Substitutions in an antibody Fv against a SnoaL-like domain-containing protein

The target is a SnoaL-like domain-containing protein: MITCRQDQHGGRESQVTDSGKRAERPEDLSRFVVERLNAGDVEGLVALYEPGAVLALPDGGVATGSDEIRRAYTHLVADRPAFTPGRQQPTLRNGDLALTSVRLPDGGVTVEVARRQPDGTWLWAIDQPRIPE

The starting Fv is: VH: QVQLQESGAGLVKPSETLSLTCGVAGGPIRYARWSWIRQPPGKGLEWIGEINFSGSTNYNPSLKSRVTISVDTSKSQFSLKLSSVTAADTAVYYCARRLRFPGVLSDMVYWGQGTLVTVSS VL: DIQMTQSPSILSASVGDRVTITCRASQSEDGSMAWYQQKPGKAPTLVIYDENDRYSGVPSRFSGTESGTEFTLTISSLQPDDFATYYCQQLYNGLLTFGQGTKLEIK

Predicted starting complex, target first:
């Protein structure tokens, strides 16, 4: 998925990746994560989150904000992984908030909070604080 | 670049405990799940089990009663102990790594070179 | 309880041939499937993950497909480097299970 487009908007870089796609529905975020992870697209991964978003880490720590989230994903993609998506569970939506969830092949289940942005697209605000083993 | 290397005794006597260590260099240990896999000479692959950063394990049910996998994150090592071995436990033993991260998991991309362990009197 | 049946056990073919290896799982809905290639004396290497995605650097002649509980690996035009043993592998409910393997030999 790395398309090598660096800046499609003439000087705006805060949310644009080489892929350029934004989430039209909350569920798109989970699909984009997997595509961008397998493409090694760290800026595209960060762009799925609100600037102040919170991401729970596997070791019990927390990444807060774009810089910390970037660091977590930079380490993760350096190994050229082959990530497999989970199965999307039904989304619960209340206005501008959605609870998204994915069931993984190892039995784990995620929970995330997505928020609708002024342009109508969705970003993650909170990404699951705990992963079932 | 992630590197894995198996080490341990290549010869084990029947009824004793097979013990191996995998040294890990490079890559994120926080997101890793480390596996042991074995392959008897001329036969197929058999997954033994895995362990994560916090020490949580998951074992092949057919081997679970004899297997202990442990991790020493301060030394970047994880280990396998297989008790009460017989000739059927003769195999090449591999260590491998997959990743687990919120919302995704990966397959085993990085493997050690493998080490032959022979169970013989 | 998961069973993986891989066929054929041995496949003889010539350079340029199209070959297909099949793996059947007793349960597939919540699991994931991968294919590994192994050369003699070497560790396995990932070829296909998530049923039909090629791992980085794997030639486009390799493809995977899925139909129900049946999973296939196809090599569309065999090259000399492709003669090896192939294993399917399923992750289901936290357990990893390998197929029995298919040895792909030169005819």
């Amino acid at each position: 998925m790395i398309t090598c487009r660096q800046d499609q908007h003439g000087g705006r870089e805060s949310q644009v990746t080489d892929s350029g796609k934004r989430a039209e529905r909350p569920e798109d975020l989970s699909r984009f994560v997997v595509e961008r992870l397998n493409a090694g697209d760290v800026e595209g991964l960060v762009a799925l989150y609100e600037p102040g978003a919170v991401l729970a880490l596997p070791d019990g720590g927390v990444a807060t904000g774009s810089d910390e989230i970037r660091r977590a994903y930079t380490h993760l993609v350096a190994d050229r992984p082959a990530f497999t998506p989970g199965r999307q569970q039904p989304t619960l939506r209340n206005g501008d908030l959605a609870l998204t969830s994915v069931r993984l092949p190892d039995g784990g289940v995620t929970v995330e909070v997505a928020r609708r942005q002024p342009d109508g697209t969705w970003l993650w605000a909170i990404d699951q604080p705990r992963i079932p083993e | 670049q992630v590197q894995l290397q198996e080490s341990g005794a290549g010869l084990v006597k029947p009824s004793e405990t097979l013990s191996l260590t995998c040294g890990v260099a490079g890559g994120p240990i926080r997101y890793a799940r480390w596996s042991w896999i074995r392959q008897p000479p001329g036969k197929g692959l058999e997954w033994i089990g895995e362990i994560n950063f916090s020490g949580s394990t998951n074992y092949n049910p057919s081997l679970k009663s004899r297997v202990t996998i442990s991790v020493d994150t301060s030394k970047s090592q994880f280990s396998l102990k297989l008790s009460s071995v017989t000739a059927a436990d003769t195999a090449v033993y591999y260590c491998a790594r997959r990743l687990r991260f919120p919302g995704v998991l990966s397959d085993m991309v990085y493997w050690g070179q493998g080490t032959l362990v022979t169970v013989s009197s | 309880d998961i069973q993986m049946t891989q066929s054929p056990s041995i496949l003889s073919a010539s350079v340029g041939d199209r070959v297909t290896i099949t793996c059947r799982a007793s349960q597939s809905e919540d699991g994931s499937m991968a294919w590994y290639q192994q050369k003699p004396g070497k560790a396995p290497t990932l070829v296909i993950y998530d049923e039909n995605d090629r791992y980085s650097g794997v030639p486009s002649r390799f493809s995977g497909t899925e139909s129900g509980t049946e999973f296939t690996l196809t090599i569309s035009s065999l090259q000399p480097d492709d003669f090896a043993t192939y294993y399917c592998q399923q992750l289901y409910n936290g357990l990893l299970t390998f197929g029995q393997g298919t040895k792909l030999e030169i005819k």

Numbering is sequential along each chain. Binder residues carry VH or VL; all others are the target's. The site combines hydrophobic residues, including Leu37, Pro58, Tyr73, Leu76 and Phe83, with acidic Asp59, Asp79 and Asp106. All structures and binding effects here come from computation rather than experiment. Each step modifies the reference, the best design so far.

Is binding gained or reduced with VH S56T + VH Y110S? VH Ser56 has no steady contact, while VH Tyr110 rests against Asp79 and hydrogen-bonds to its backbone.

Prediction: Neither; it is about unchanged. Neither replacement engages the target, suggesting that the tyrosine's contacts are dispensable. The reference stays.

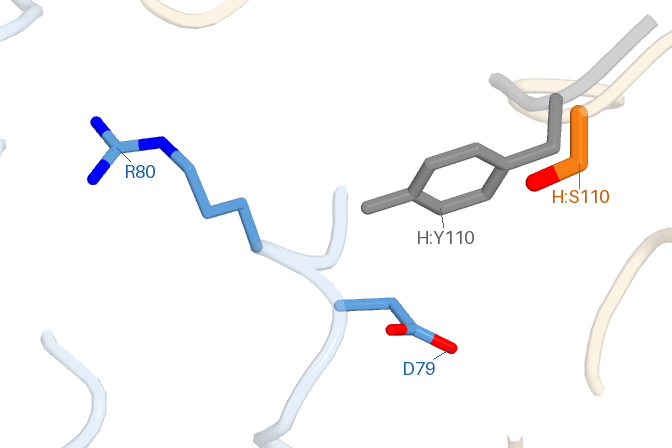
VH Y110S near Asp79 and Arg80, with the old side chain gray, the new one orange and target residues blue. These views use one predicted model apiece and draw its polar contacts as dashes; the discussion ignores those that don't recur across predictions.

Should we prioritize VH S56N + VL D50Y? VH Ser56 makes no lasting contact; VL Asp50, in CDR-L2, lies against Thr84 and Pro85.

Prediction: No particular reason; binding is similar, so we keep the reference. Tyrosine meets the same two residues, apparently without needing the aspartate's charge.

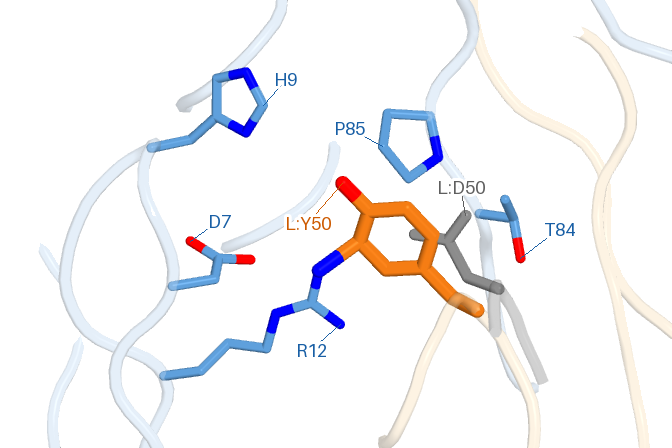
VL D50Y beside Thr84 and Pro85.

What would you anticipate from VH L99V + VH V104F? Both original CDR-H3 residues touch Phe83, and VH Val104 also meets Leu37.

Prediction: A decline, and the pair is dropped. No reliable bound arrangement emerges, so crowding by the larger phenylalanine is only a guess.

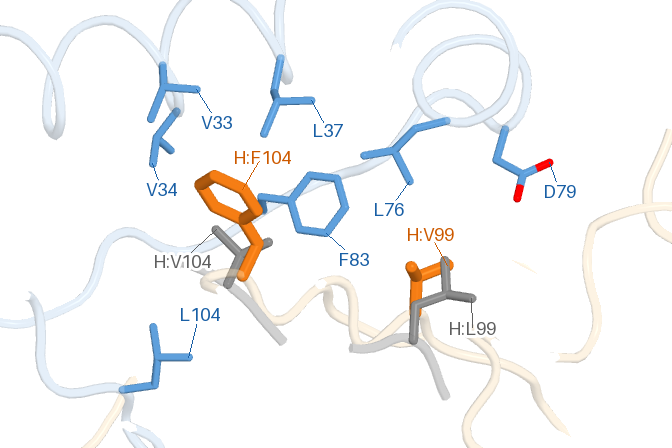
VH L99V + VH V104F with Leu37, Leu76 and Phe83.

Does VH R30I + VH R33Y damage binding? In CDR-H1, VH Arg30 forms a salt bridge with Asp59, while VH Arg33 has no steady partner.

Prediction: It doesn't; binding holds, and the reference stands. Isoleucine touches Asp59 and tyrosine grazes Arg130. The salt bridge seems expendable, as does a lost backbone hydrogen bond between VH Asp107 and Ala82.

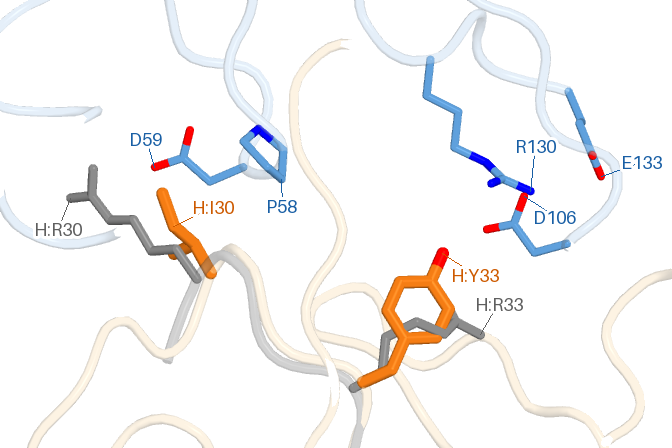
VH R30I + VH R33Y with Asp59 and Arg130.

Is binding gained or reduced with VH R98Y + VH V104W? VH Arg98 only brushes Asp106; VH Val104 sits against Leu37 and Phe83.

Prediction: Greatly reduced, so neither is kept. The bound structure is again uncertain. Both steps placing an aromatic at VH 104 fare poorly, hinting at limited room, though neither isolates that substitution.

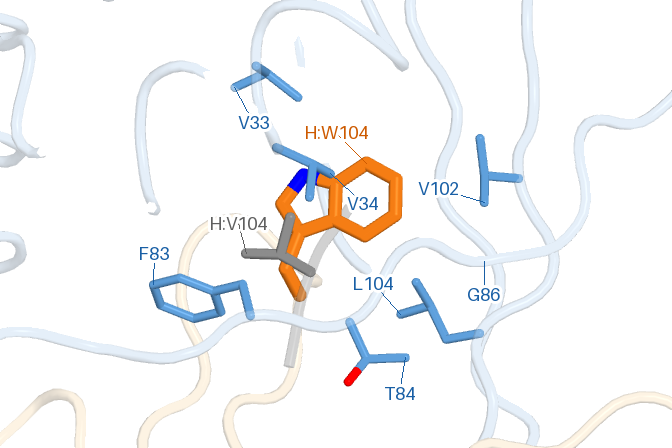
VH V104W among Val33, Val34 and Phe83.

Should we prioritize VH P102G + VL G31I? VH Pro102 leans on Pro58, and VL Gly31, in CDR-L1, just reaches Pro105.

Prediction: Yes; binding rises, and this becomes the reference. Both replacements touch the target only lightly, but VH Arg100 gains contact with Leu104, VH Val104 reaches Val34, and VH Tyr31 hydrogen-bonds to the Ala72 backbone. VH Asp107 loses its bond to Ala82. Glycine may let CDR-H3 settle differently, although either substitution could be responsible.

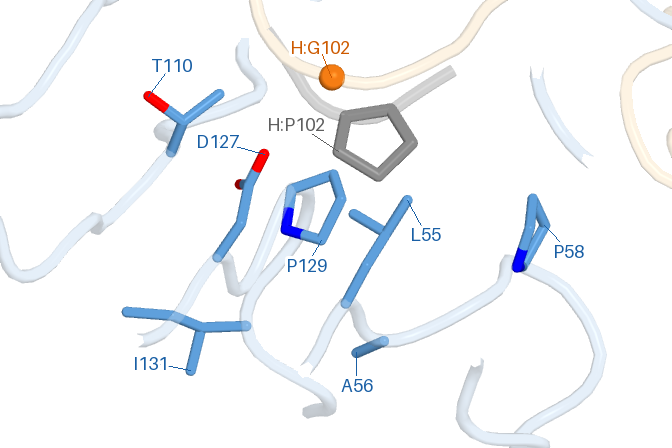
VH P102G near Pro58, Thr110 and Pro129.

What would you expect from VH R30F + VH R97K? These arginines form salt bridges with Asp59 and Asp79, respectively.

Prediction: Essentially no change, and no new reference. Phenylalanine lies against Pro58 and Asp59, while lysine scarcely reaches Asp79. Added packing may offset the lost charge pairing.

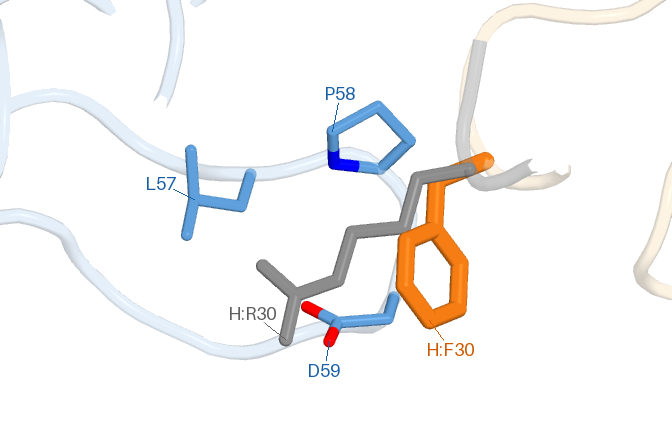
VH R30F beside Pro58 and Asp59.

Does VH R97N + VH F101I damage binding? VH Arg97 pairs with Asp79; VH Phe101 spans Leu55, Pro58, Tyr73, Leu76 and Pro129.

Prediction: It does, severely, and we discard the pair. Asparagine loses Asp79. Isoleucine keeps Tyr73 and Leu76 and adds Phe83, but gives up the rest. It probably cannot replace the broad ring, though the missing salt bridge may also matter.

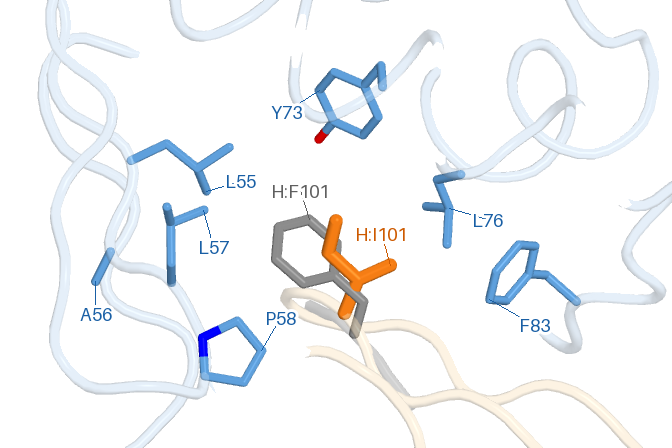
VH F101I with Pro58, Tyr73, Leu76 and Phe83.

Is binding gained or reduced with VH Y31Q + VL Y49L? VH Tyr31 contacts Pro58, Leu76 and the Ala72 backbone; framework residue VL Tyr49 covers Ala82 and Phe83.

Prediction: Sharply reduced, so both tyrosines stay. Glutamine merely skims His75, leucine retains only Ala82, and several other contacts disappear. Losing two rings from largely hydrophobic surfaces is a plausible cause.

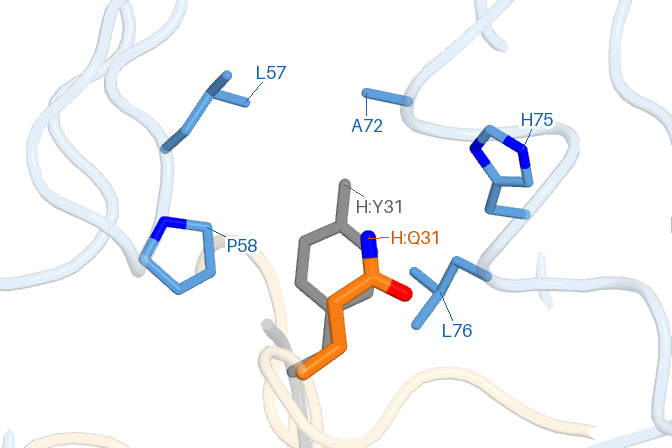
VH Y31Q with Pro58, Ala72, His75 and Leu76.

Should we prioritize VH R97Y + VH V104E? VH Arg97 bridges to Asp79, and VH Val104 nestles among Val34, Leu37 and Phe83.

Prediction: No, set it aside; binding falls steeply. Tyrosine finds no steady partner. Glutamate keeps valine's neighbors and adds Val33, but burying a charge among them is probably costly, on top of the lost salt bridge.

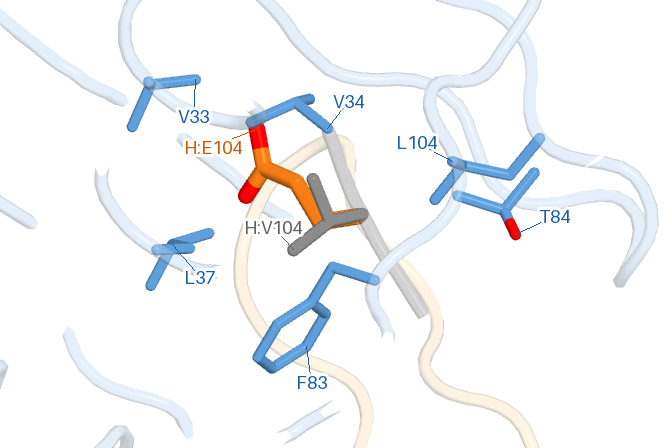
VH V104E among Val33, Val34, Leu37 and Phe83.

What would you anticipate from VH G27Y + VL G94R? VH Gly27 grazes Asp79; VL Gly94, in CDR-L3, shares a backbone hydrogen bond with Pro105.

Prediction: A large decline, so the glycines remain. Tyrosine brushes Leu76 and Asp79. Arginine keeps the backbone bond and pairs with Glu133, but approaches positively charged Arg130. Meanwhile, VH Arg30 loses its salt bridge and VH Tyr31 loses Ala72 and Leu76. Repulsion, a disturbed CDR-H1, or both could be responsible.

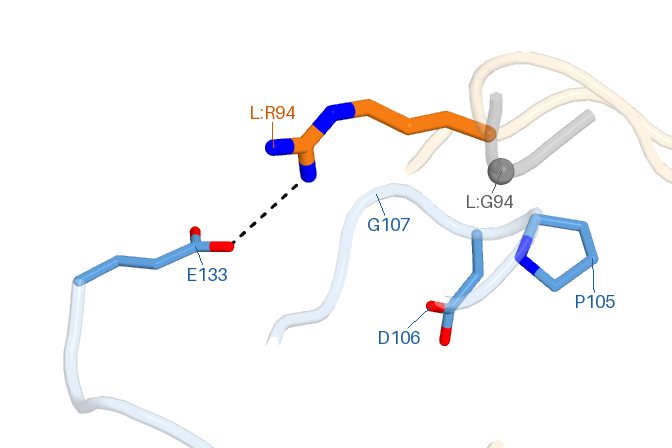
VL G94R near Pro105, Asp106 and Glu133.

Does VH L105D + VL G94Y damage binding? VH Leu105 touches Leu104, Pro105 and Asp106. Its backbone bonds to Thr84, as that of VL Gly94 does to Pro105.

Prediction: It does; binding suffers badly, and neither is retained. Aspartate keeps only the backbone bond. Tyrosine trades the Pro105 bond for others to Asp106 and Arg130. Replacing hydrophobic packing with a negative charge near Asp106 likely contributes.

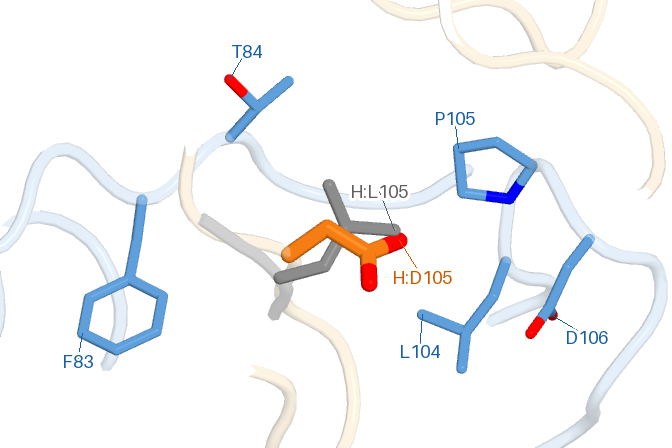
VH L105D with Thr84, Pro105 and Asp106.

Is binding gained or reduced with VH L99F + VL S32Y? VH Leu99 meets Leu76, Pro81 and Phe83; VL Ser32, in CDR-L1, touches Pro105.

Prediction: Much reduced, leaving the reference in place. Phenylalanine keeps the same partners and tyrosine adds Thr84, yet VH Arg100 and VH Leu105 stop packing against Asp106. The extra bulk may displace CDR-H3.

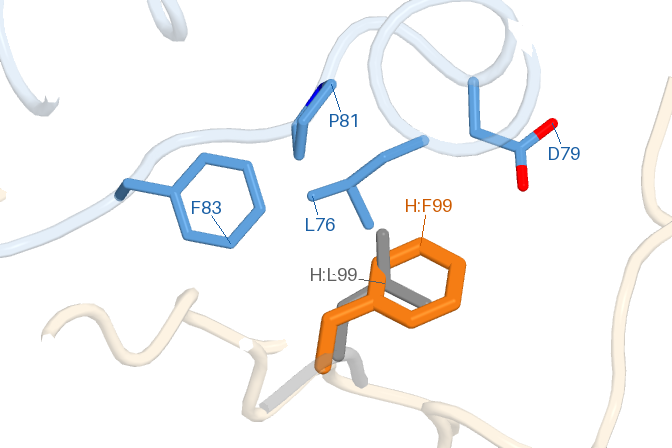
VH L99F beside Leu76, Pro81 and Phe83.

Should we prioritize VH R30I + VH L105V? VH Arg30 pairs with Asp59; VH Leu105 lies along Leu104, Pro105 and Asp106 and bonds to the Thr84 backbone.

Prediction: Yes; binding rises, giving a new reference. Isoleucine rests on Pro58 and Asp59. Valine keeps Pro105 and the backbone bond, while neighboring VH Val104 gains Thr84. The loop may fit more closely, but neither substitution is tested alone.

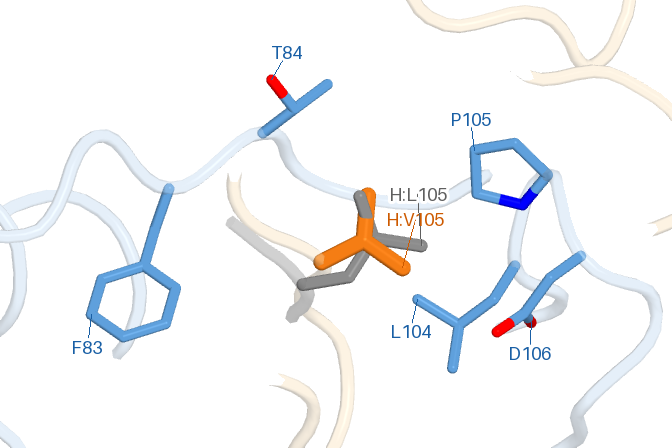
VH L105V near Thr84 and Pro105.

Does VL S32A + VL E51A damage binding? VL Ser32 touches Pro105, while VL Glu51, in CDR-L2, has no steady target contact.

Prediction: It doesn't; binding improves, and both are carried forward. VL Ala32 meets Thr84 and Pro105, and the VL Asp50 backbone gains a hydrogen bond to Thr84. A small nonpolar group seems to suit this spot. VL Ala51 remains unengaged, so its contacts cannot explain any contribution it makes.

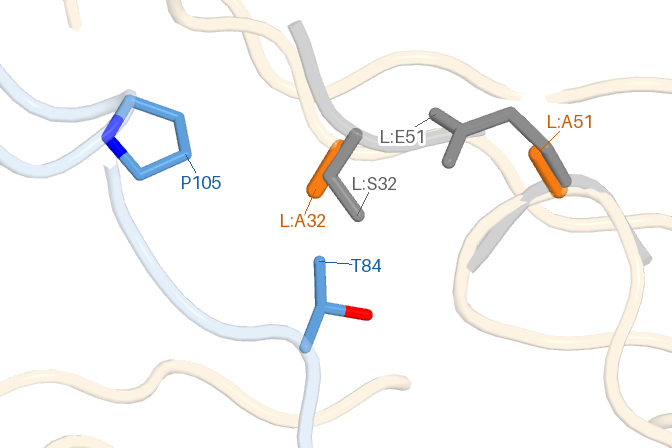
VL S32A + VL E51A with Thr84 and Pro105.

The best design combines VH R30I + VH P102G + VH L105V with VL G31I + VL S32A + VL E51A. Its interface is confidently modelled, and it is predicted to bind far better than the start.

Its sequence is: VH: QVQLQESGAGLVKPSETLSLTCGVAGGPIIYARWSWIRQPPGKGLEWIGEINFSGSTNYNPSLKSRVTISVDTSKSQFSLKLSSVTAADTAVYYCARRLRFGGVVSDMVYWGQGTLVTVSS VL: DIQMTQSPSILSASVGDRVTITCRASQSEDIAMAWYQQKPGKAPTLVIYDANDRYSGVPSRFSGTESGTEFTLTISSLQPDDFATYYCQQLYNGLLTFGQGTKLEIK

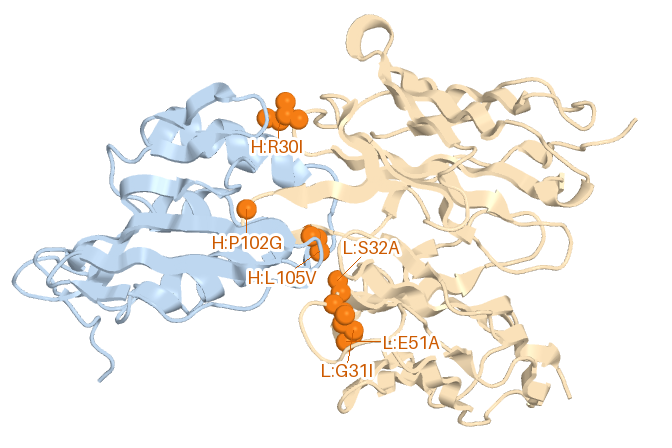
The final complex, with the target pale blue, the binder pale orange and the substituted side chains as orange spheres.

What, then, does this target want? The predictions favor a closely fitted hydrophobic CDR-H3: leucine at VH 99 against Phe83, phenylalanine at VH 101 across Pro58, Tyr73 and Leu76, and compact valines at VH 104 and VH 105, with flexible glycine at VH 102. Around it, they favor tyrosines at VH 31 and VL 49, alanine at VL 32, and glycine at VL 94. VH Arg97 and VH Arg100 retain salt bridges to Asp79 and Asp106, whereas VH 30 accepts a hydrophobic side chain.

The predictions disfavor acids at VH 104 or VH 105, added bulk at VH 99, VH 104, VL 32 or VL 94, and removal of the rings covering the hydrophobic patch. Because substitutions come in pairs, each preference remains an inference.